The target is a polymerase beta nucleotidyltransferase domain-containing protein.

Target sequence: MLKGKSKIEEKITIATDYLKSLGCKEIILFGSLAIGDADEFSDIDLAVSGISPRTYFKTVTEISSKVGCKVDLITMDYISENFREKIRKEGRTLYAK

Starting nanobody, numbered sequentially along the chain: QVQLVESGGGLVQAGGSLRLSCAASGRTDSIKIMGWFRQAPGKEREFVAAIILKYGDTYYADSVKGRFTISRDNAKNTVYLQMNSLKPEDTAVYYCAADEFTIDARDESLYNYWGQGTQVTVSS

Predicted starting complex, target first:
Amino acid sequence: MLKGKSKIEEKITIATDYLKSLGCKEIILFGSLAIGDADEFSDIDLAVSGISPRTYFKTVTEISSKVGCKVDLITMDYISENFREKIRKEGRTLYAK
Amino acid sequence: QVQLVESGGGLVQAGGSLRLSCAASGRTDSIKIMGWFRQAPGKEREFVAAIILKYGDTYYADSVKGRFTISRDNAKNTVYLQMNSLKPEDTAVYYCAADEFTIDARDESLYNYWGQGTQVTVSS
């Protein structure tokens, strides 16, 4: 159990470092991993802000391969205010400028 | 590779209700967002409602907020538009749309997949 979480945390770190290199302002982990309801094969759900639509499109096609597991990436810029609030309340902030 | 089929349109009196359905088939595992647009005769197509399938997050045009509700049944790859308190101004062909990305839900140019449309007519 702890080793499985350690392995997924390494993948989260890889994803975070990649997204930081793209100049984003904020990265939040949410979904099953943020609430502790996930296993080693679960998707990594990430929300980011401060990247252009062009960067977002490119990133969504590449990030899962760079991380080594499925990453579902959304941009905070286009989601509803209610969903944004839920993500901030229930998620784990991985990076903020 | 994705087909969308609308149903549920028809003729209804003002103040009435209709429920539209849009069933997706084909490579549906790649679809992240589904929504509804409408086009009245002689007018440009306009956004109505959308939902992010995985998270259930919803979006509405101001003209339909409080009257229309979008929902999903992911097991059936289907979204629904419950239209209440219908007005003659809601008369249009309603199109289901879907896309593989969750970006600006209101921008019709970003949707790759479209249904054939279903007519909704609201009589006064």
């Amino acid at each position: 159990m702890l080793k499985g979480k350690s392995k997924i945390e390494e993948k989260i770190t890889i994803a975070t470092d990649y997204l930081k290199s793209l100049g984003c302002k904020e990265i939040i982990l949410f979904g099953s991993l943020a609430i502790g309801d996930a296993d080693e094969f679960s998707d990594i759900d990430l929300a980011v802000s401060g990247i252009s639509p062009r960067t977002y499109f490119k990133t969504v096609t590449e990030i899962s391969s760079k991380v080594g597991c499925k990453v579902d990436l959304i941009t905070m810029d286009y989601i509803s205010e209610n969903f944004r609030e839920k993500i901030r309340k229930e998620g784990r902030t991985l990076y903020a400028k | 590779q994705v087909q969308l089929v609308e149903s549920g349109g028809g003729l209804v009196q003002a103040g009435g209700s209709l429920r539209l359905s849009c069933a997706a088939s084909g490579r549906t595992d790649s679809i992240k967002i589904m929504g509804w647009f409408r086009q009245a005769p002689g007018k440009e197509r306009e956004f109505v409602a959308a939902i992010i399938l995985k998270y259930g997050d919803t979006y509405y045009a101001d003209s339909v907020k409080g009257r229309f509700t979008i929902s999903r049944d992911n097991a059936k790859n289907t979204v629904y538009l419950q239209m209440n308190s219908l007005k003659p101004e809601d008369t249009a062909v309603y199109y289901c749309a879907a896309d593989e990305f969750t970006i600006d839900a209101r921008d019709e140019s970003l949707y790759n997949y479209w249904g054939q449309g279903t007519q909704v007519t609201v009589s006064s």

Every structure here is computed, and every change in binding reflects how a model rates the predicted interface, not a measurement.

The first candidate combines Y55D and Y59R in the binder's CDR2. Y55 lies against target F30, D45 and F83 and hydrogen-bonds to D45, while Y59 rests on target I79 and S80 and bonds to the S80 backbone. Predicted binding is greatly reduced, and the model cannot place the binder reliably. An aspartate near target D45 could be repelled, but either edit may be responsible.

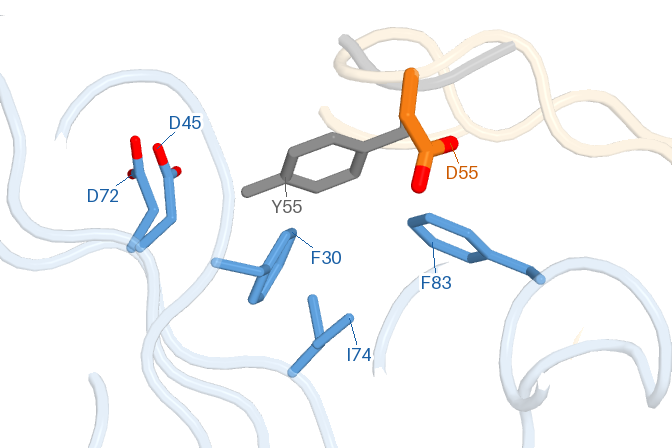
Y55D overlaid on the earlier pose near target F30, D45 and F83, with the old side chain gray, the new one orange and target residues blue. Throughout, dashed lines are the polar contacts of just the one model drawn; some don't hold up in repeat predictions, and the text doesn't count them.

D57T changes a CDR2 aspartate that hydrogen-bonds to the side chain and backbone of target S80 and touches F83. The candidate comes out far behind in the prediction, with no dependable pose. Threonine is neutral and branched, and probably cannot reproduce the carboxylate's bonds.

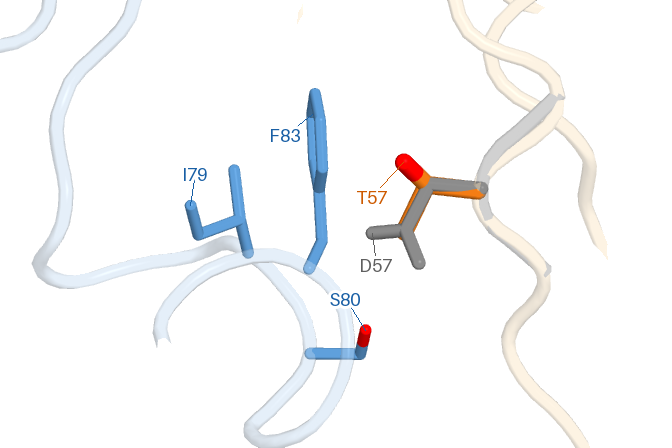
D57T overlaid on the earlier pose beside target I79, S80 and F83.

In CDR3, F101V shrinks a side chain that sits against F57 and V60 on a target helix. Predicted binding is essentially unchanged, and the edit is not kept. Valine holds on to F57 and trades V60 for Y56, suggesting that a smaller nonpolar group can serve here.

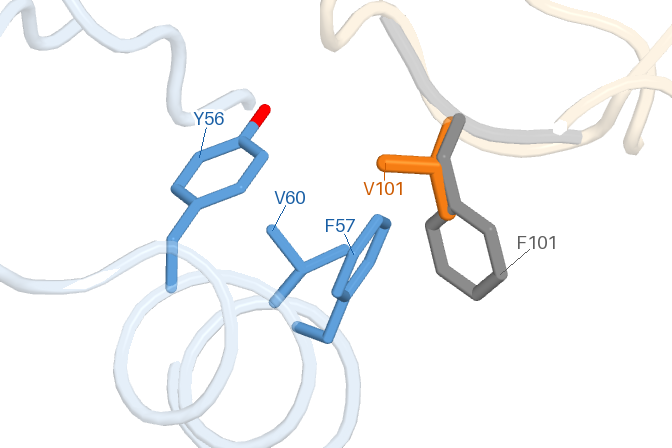
F101V with target Y56, F57 and V60.

The next candidate pairs Y55F with I103K. Y55 donates its hydroxyl bond to target D45, and I103 in CDR3 nestles against target Y56, F57 and Y78. By the model, the pair is much less likely to bind, and its placement is uncertain. Losing the hydroxyl and putting a charge among aromatic rings are both plausible costs, and this candidate cannot separate them.

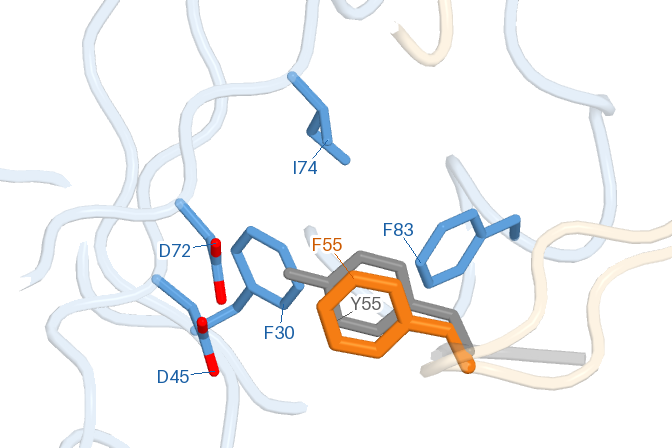
Y55F near target F30, D45 and F83.

Y55R puts a positive charge in place of the ring that meets target F30, D45 and F83. It scores far below the running best, still the starting design, and yields no trustworthy pose. Arginine could in principle pair with D45, but likely fits the flanking phenylalanines poorly.

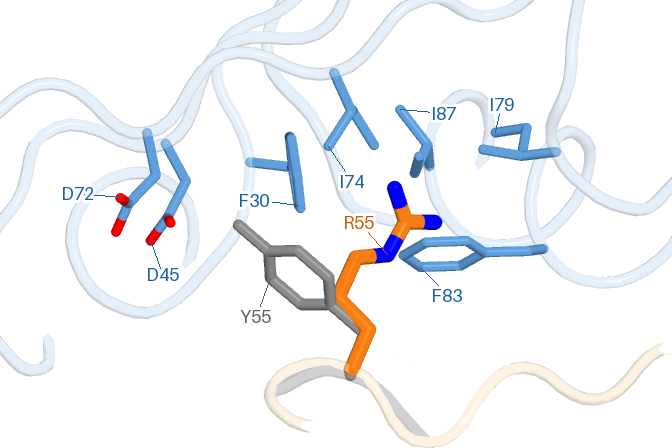
Y55R overlaid on the earlier pose among target F30, D45, D72 and F83.

D57N swaps the carboxylate bonded to target S80 for an amide of similar size. This is predicted to destabilize the complex severely, leaving the binding mode unresolved. Since the shape hardly changes, the charge or the second accepting oxygen seems to matter.

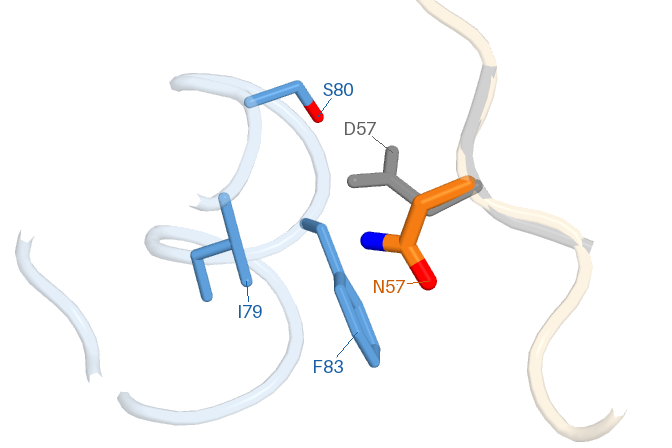
D57N overlaid on the earlier pose next to target S80 and F83.

With Y55K, a flexible amine replaces the tyrosine at target F30, D45 and F83. Predicted binding drops sharply, and the model settles on no clear arrangement. As with arginine, a charge complementary to D45 apparently cannot stand in for the ring and its hydroxyl.

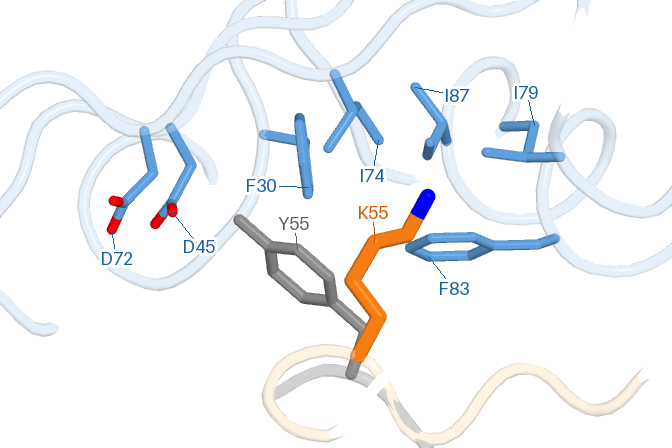
Y55K overlaid on the earlier pose among target F30, D45, D72 and F83.

E100L alters a CDR3 glutamate that has no consistent contact with the target. The candidate comes out ahead in the prediction and becomes the running best. Leucine makes no lasting contact either, but binder T102 gains target I74 while I103 loses target Y56. The benefit may be indirect, through loop shape or removal of a charge.

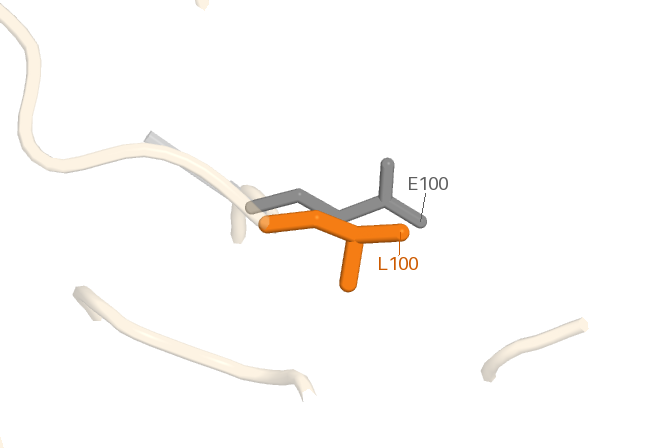
E100L, with no target residue near enough to be drawn.

On that background, I103W enlarges a residue now touching target F57. It scores below the running best and is dropped. The tryptophan spreads across target I51, S52, P53, Y56, F57, T75 and Y78. Binder T102 gains a hydrogen bond to Y56 but loses I74, and binder L110 reaches F57. These mostly richer contacts do not explain the decline.

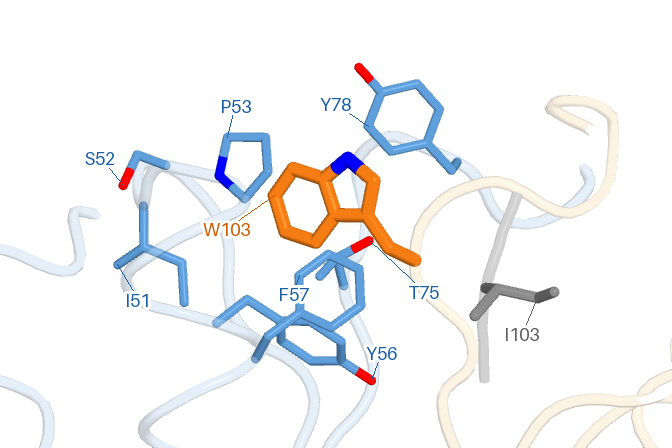
I103W with target I51, S52, P53, Y56, F57, T75 and Y78.

K54V removes the CDR2 lysine that forms salt bridges with target D43, D45 and D72. The model finds this candidate far less likely to bind and cannot dock it convincingly. Valine probably leaves the acidic cluster without a countercharge.

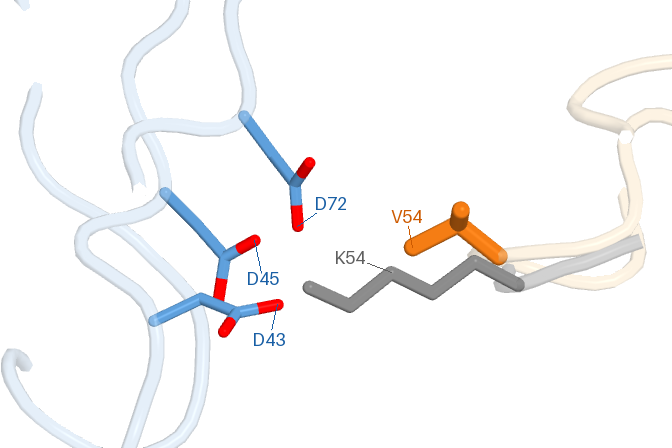
K54V overlaid on the earlier pose facing target D43, D45 and D72.

In CDR1, K32R edits a lysine that pairs with target D72 and lies near the like charge of target K70. Predicted binding is reduced. Arginine keeps both the salt bridge and the unfavorable neighbor, so the contacts offer no clear reason, though its bulkier tip may fit less well.

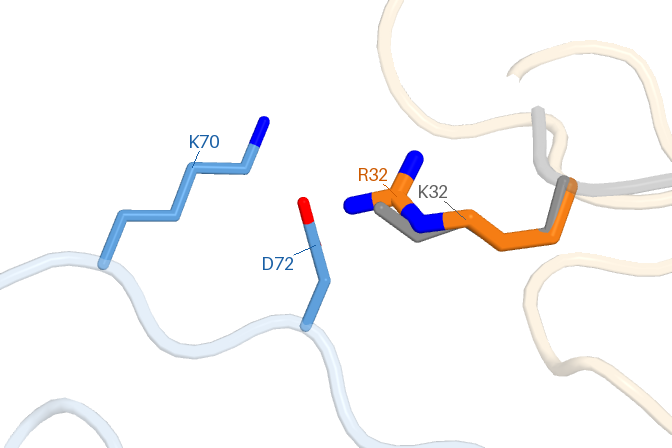
K32R beside target K70 and D72.

D57S and F101L come together, the first at the hydrogen bonds to target S80 and the second where the ring now touches target F57, V60 and T61. The pair falls far behind in the prediction, without a reliable pose. Earlier single edits make D57S the likelier cause, although neither is tested alone.

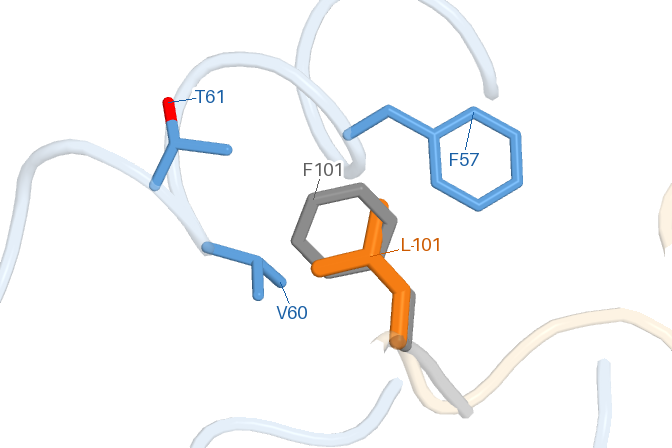
F101L near target F57, V60 and T61.

K32Y puts an aromatic ring in place of the lysine by target K70 and D72. The complex is predicted to be strongly destabilized, and its geometry is uncertain. Tyrosine gives up the positive charge and adds bulk, and the arginine result hints that bulk is unwelcome here.

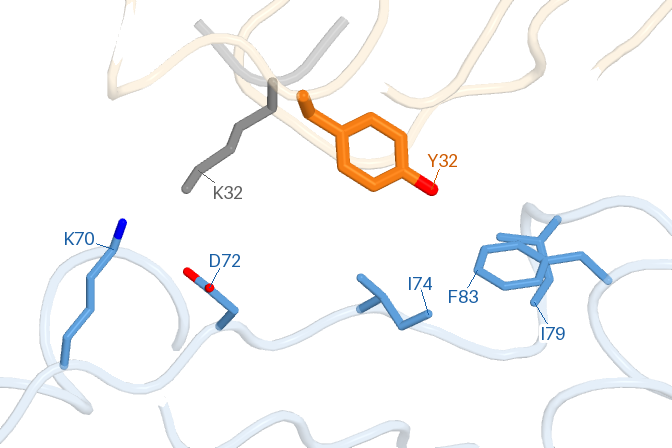
K32Y with target K70, D72, I74, I79 and F83.

Y59H gives a smaller ring to the position that rests on target I79 and S80 and bonds to the S80 backbone. Predicted binding is improved, and the edit joins E100L in the running best. Histidine keeps both neighbors without the hydrogen bond, and binder D57 now sits snugly against S80. The smaller ring may let this part of CDR2 settle closer.

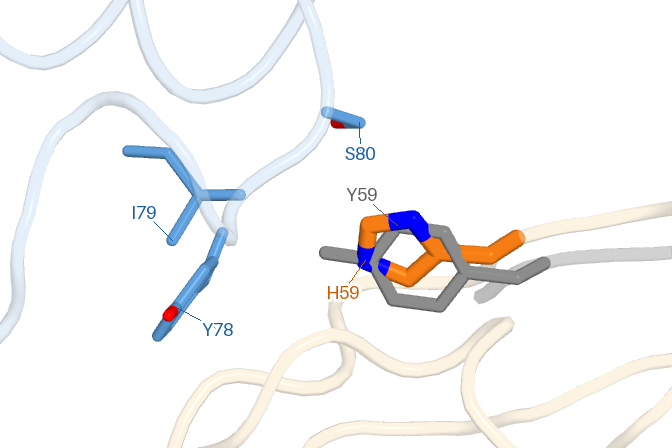
Y59H alongside target Y78, I79 and S80.

D57E lengthens the acid that bonds to target S80 and touches S80 and F83. It scores far below the running best. Glutamate retains those interactions and adds target I79, while binder Y55 loses a contact with target I74. Charge alone seems insufficient, and the extra length may nudge the loop out of position.

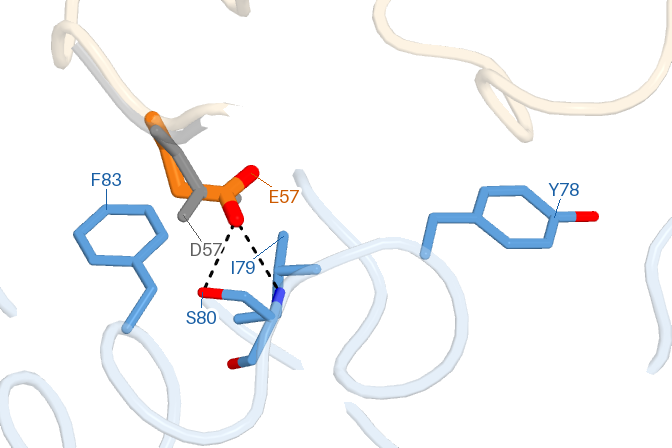
D57E with target Y78, I79, S80 and F83.

The next candidate combines T102M and I103W. Binder T102 touches target I74 and bonds through its backbone to target Y56, while I103 contacts target F57. Together they are predicted to stabilize the complex, and both enter the running best. Methionine keeps threonine's interactions and adds target D72, and tryptophan again covers the patch around P53, Y56, F57 and Y78. Elsewhere, binder K32 loses its bridge to D72, Y55 loses I74, F101 loses T61, and K54 lies near target K70. Methionine may help the loop accommodate the large ring, but it is never tested alone, and Y59H has also arrived since I103W fell behind.

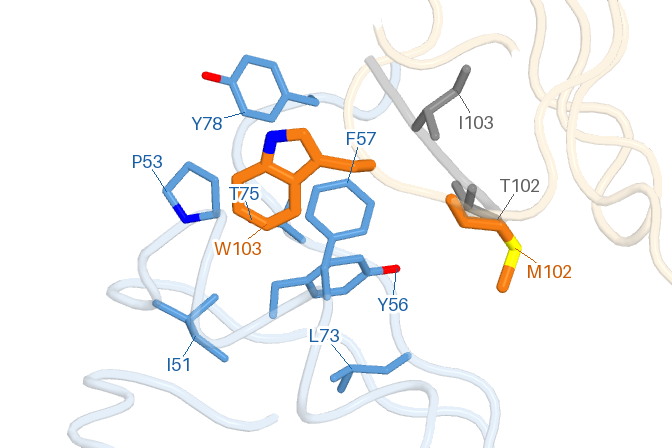
I103W and T102M with target I51, P53, Y56, F57, L73, T75 and Y78.

D57L makes the residue at target S80 and F83 nonpolar. Predicted binding is heavily reduced, and no credible pose emerges. Leucine might suit F83, but its side chain cannot hydrogen-bond to S80, which likely matters more.

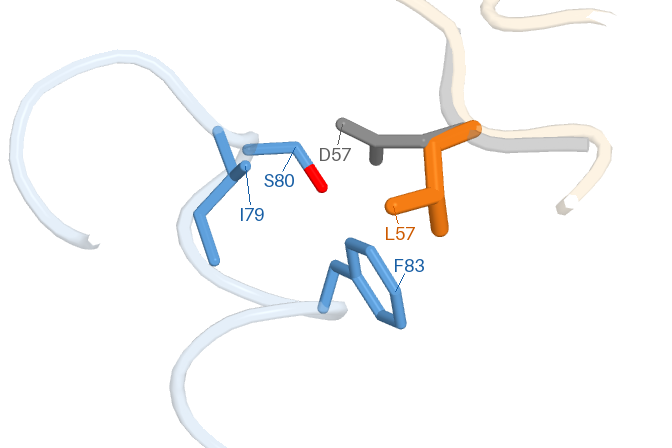
D57L overlaid on the earlier pose by target I79, S80 and F83.

Y55L substitutes an aliphatic group for the tyrosine that touches target F30 and F83 and bonds to D45. The candidate comes out well behind in the prediction, by a large margin. Leucine contacts target F30, I74, I79 and F83 but loses D45. Binder K32 regains its bridge to D72, and K54 is no longer near target K70. Nonpolar contact apparently cannot replace tyrosine's combination of ring and hydroxyl.

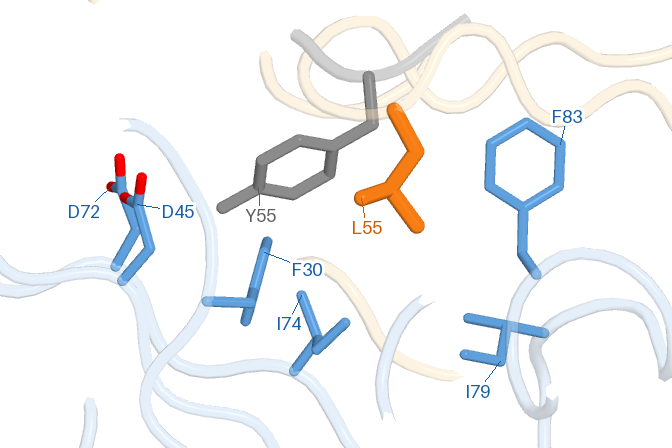
Y55L among target F30, D45, I74, I79 and F83.

D104H changes a CDR3 aspartate lying against target Y78. By the model, it is less likely to bind and is not kept. Histidine still touches Y78, and the closeness of binder K54 to target K70 disappears, so the contacts leave the loss unexplained.

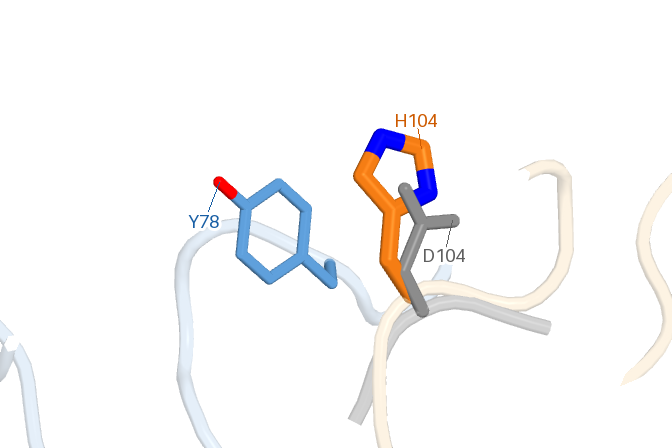
D104H next to target Y78.

The overall best design carries Y59H, E100L, T102M and I103W. It scores far above the starting nanobody, and the model is confident in its interface.

Final sequence: QVQLVESGGGLVQAGGSLRLSCAASGRTDSIKIMGWFRQAPGKEREFVAAIILKYGDTHYADSVKGRFTISRDNAKNTVYLQMNSLKPEDTAVYYCAADLFMWDARDESLYNYWGQGTQVTVSS

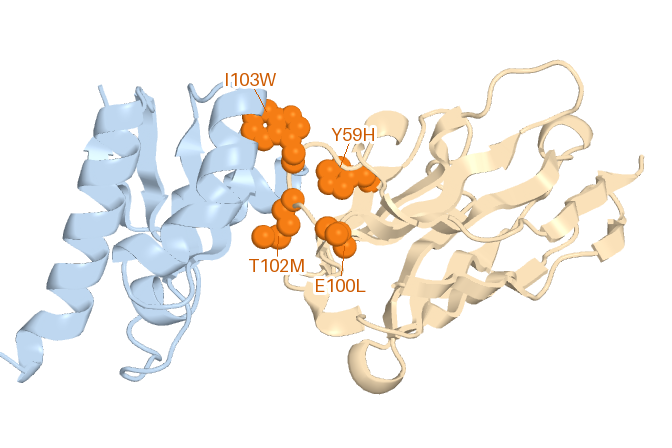
The final complex, with the target pale blue, the binder pale orange and the side chains that differ from the start as orange spheres.

The predictions favor a binder with a precise CDR2. They call for lysine at 54 facing target D43, D45 and D72, tyrosine at 55 lying against target F30 and F83 while bonding to D45, and aspartate at 57 bonding to target S80. Every candidate that alters one of these falls far behind, even with D57N or D57E. At binder position 59, histidine is preferred to tyrosine beside target I79 and S80.

In CDR3, the model favors nonpolar side chains: leucine at 100, outside the direct interface, phenylalanine or valine at 101 against target F57, and methionine at 102 together with tryptophan at 103, spanning target I74 and the patch around Y56, F57 and Y78. The predictions argue against larger residues in place of binder K32, histidine in place of D104, and tryptophan at 103 without the accompanying edits. They also give no reason to trust added contacts alone, since the same broad tryptophan footprint appears in both a losing and a winning candidate.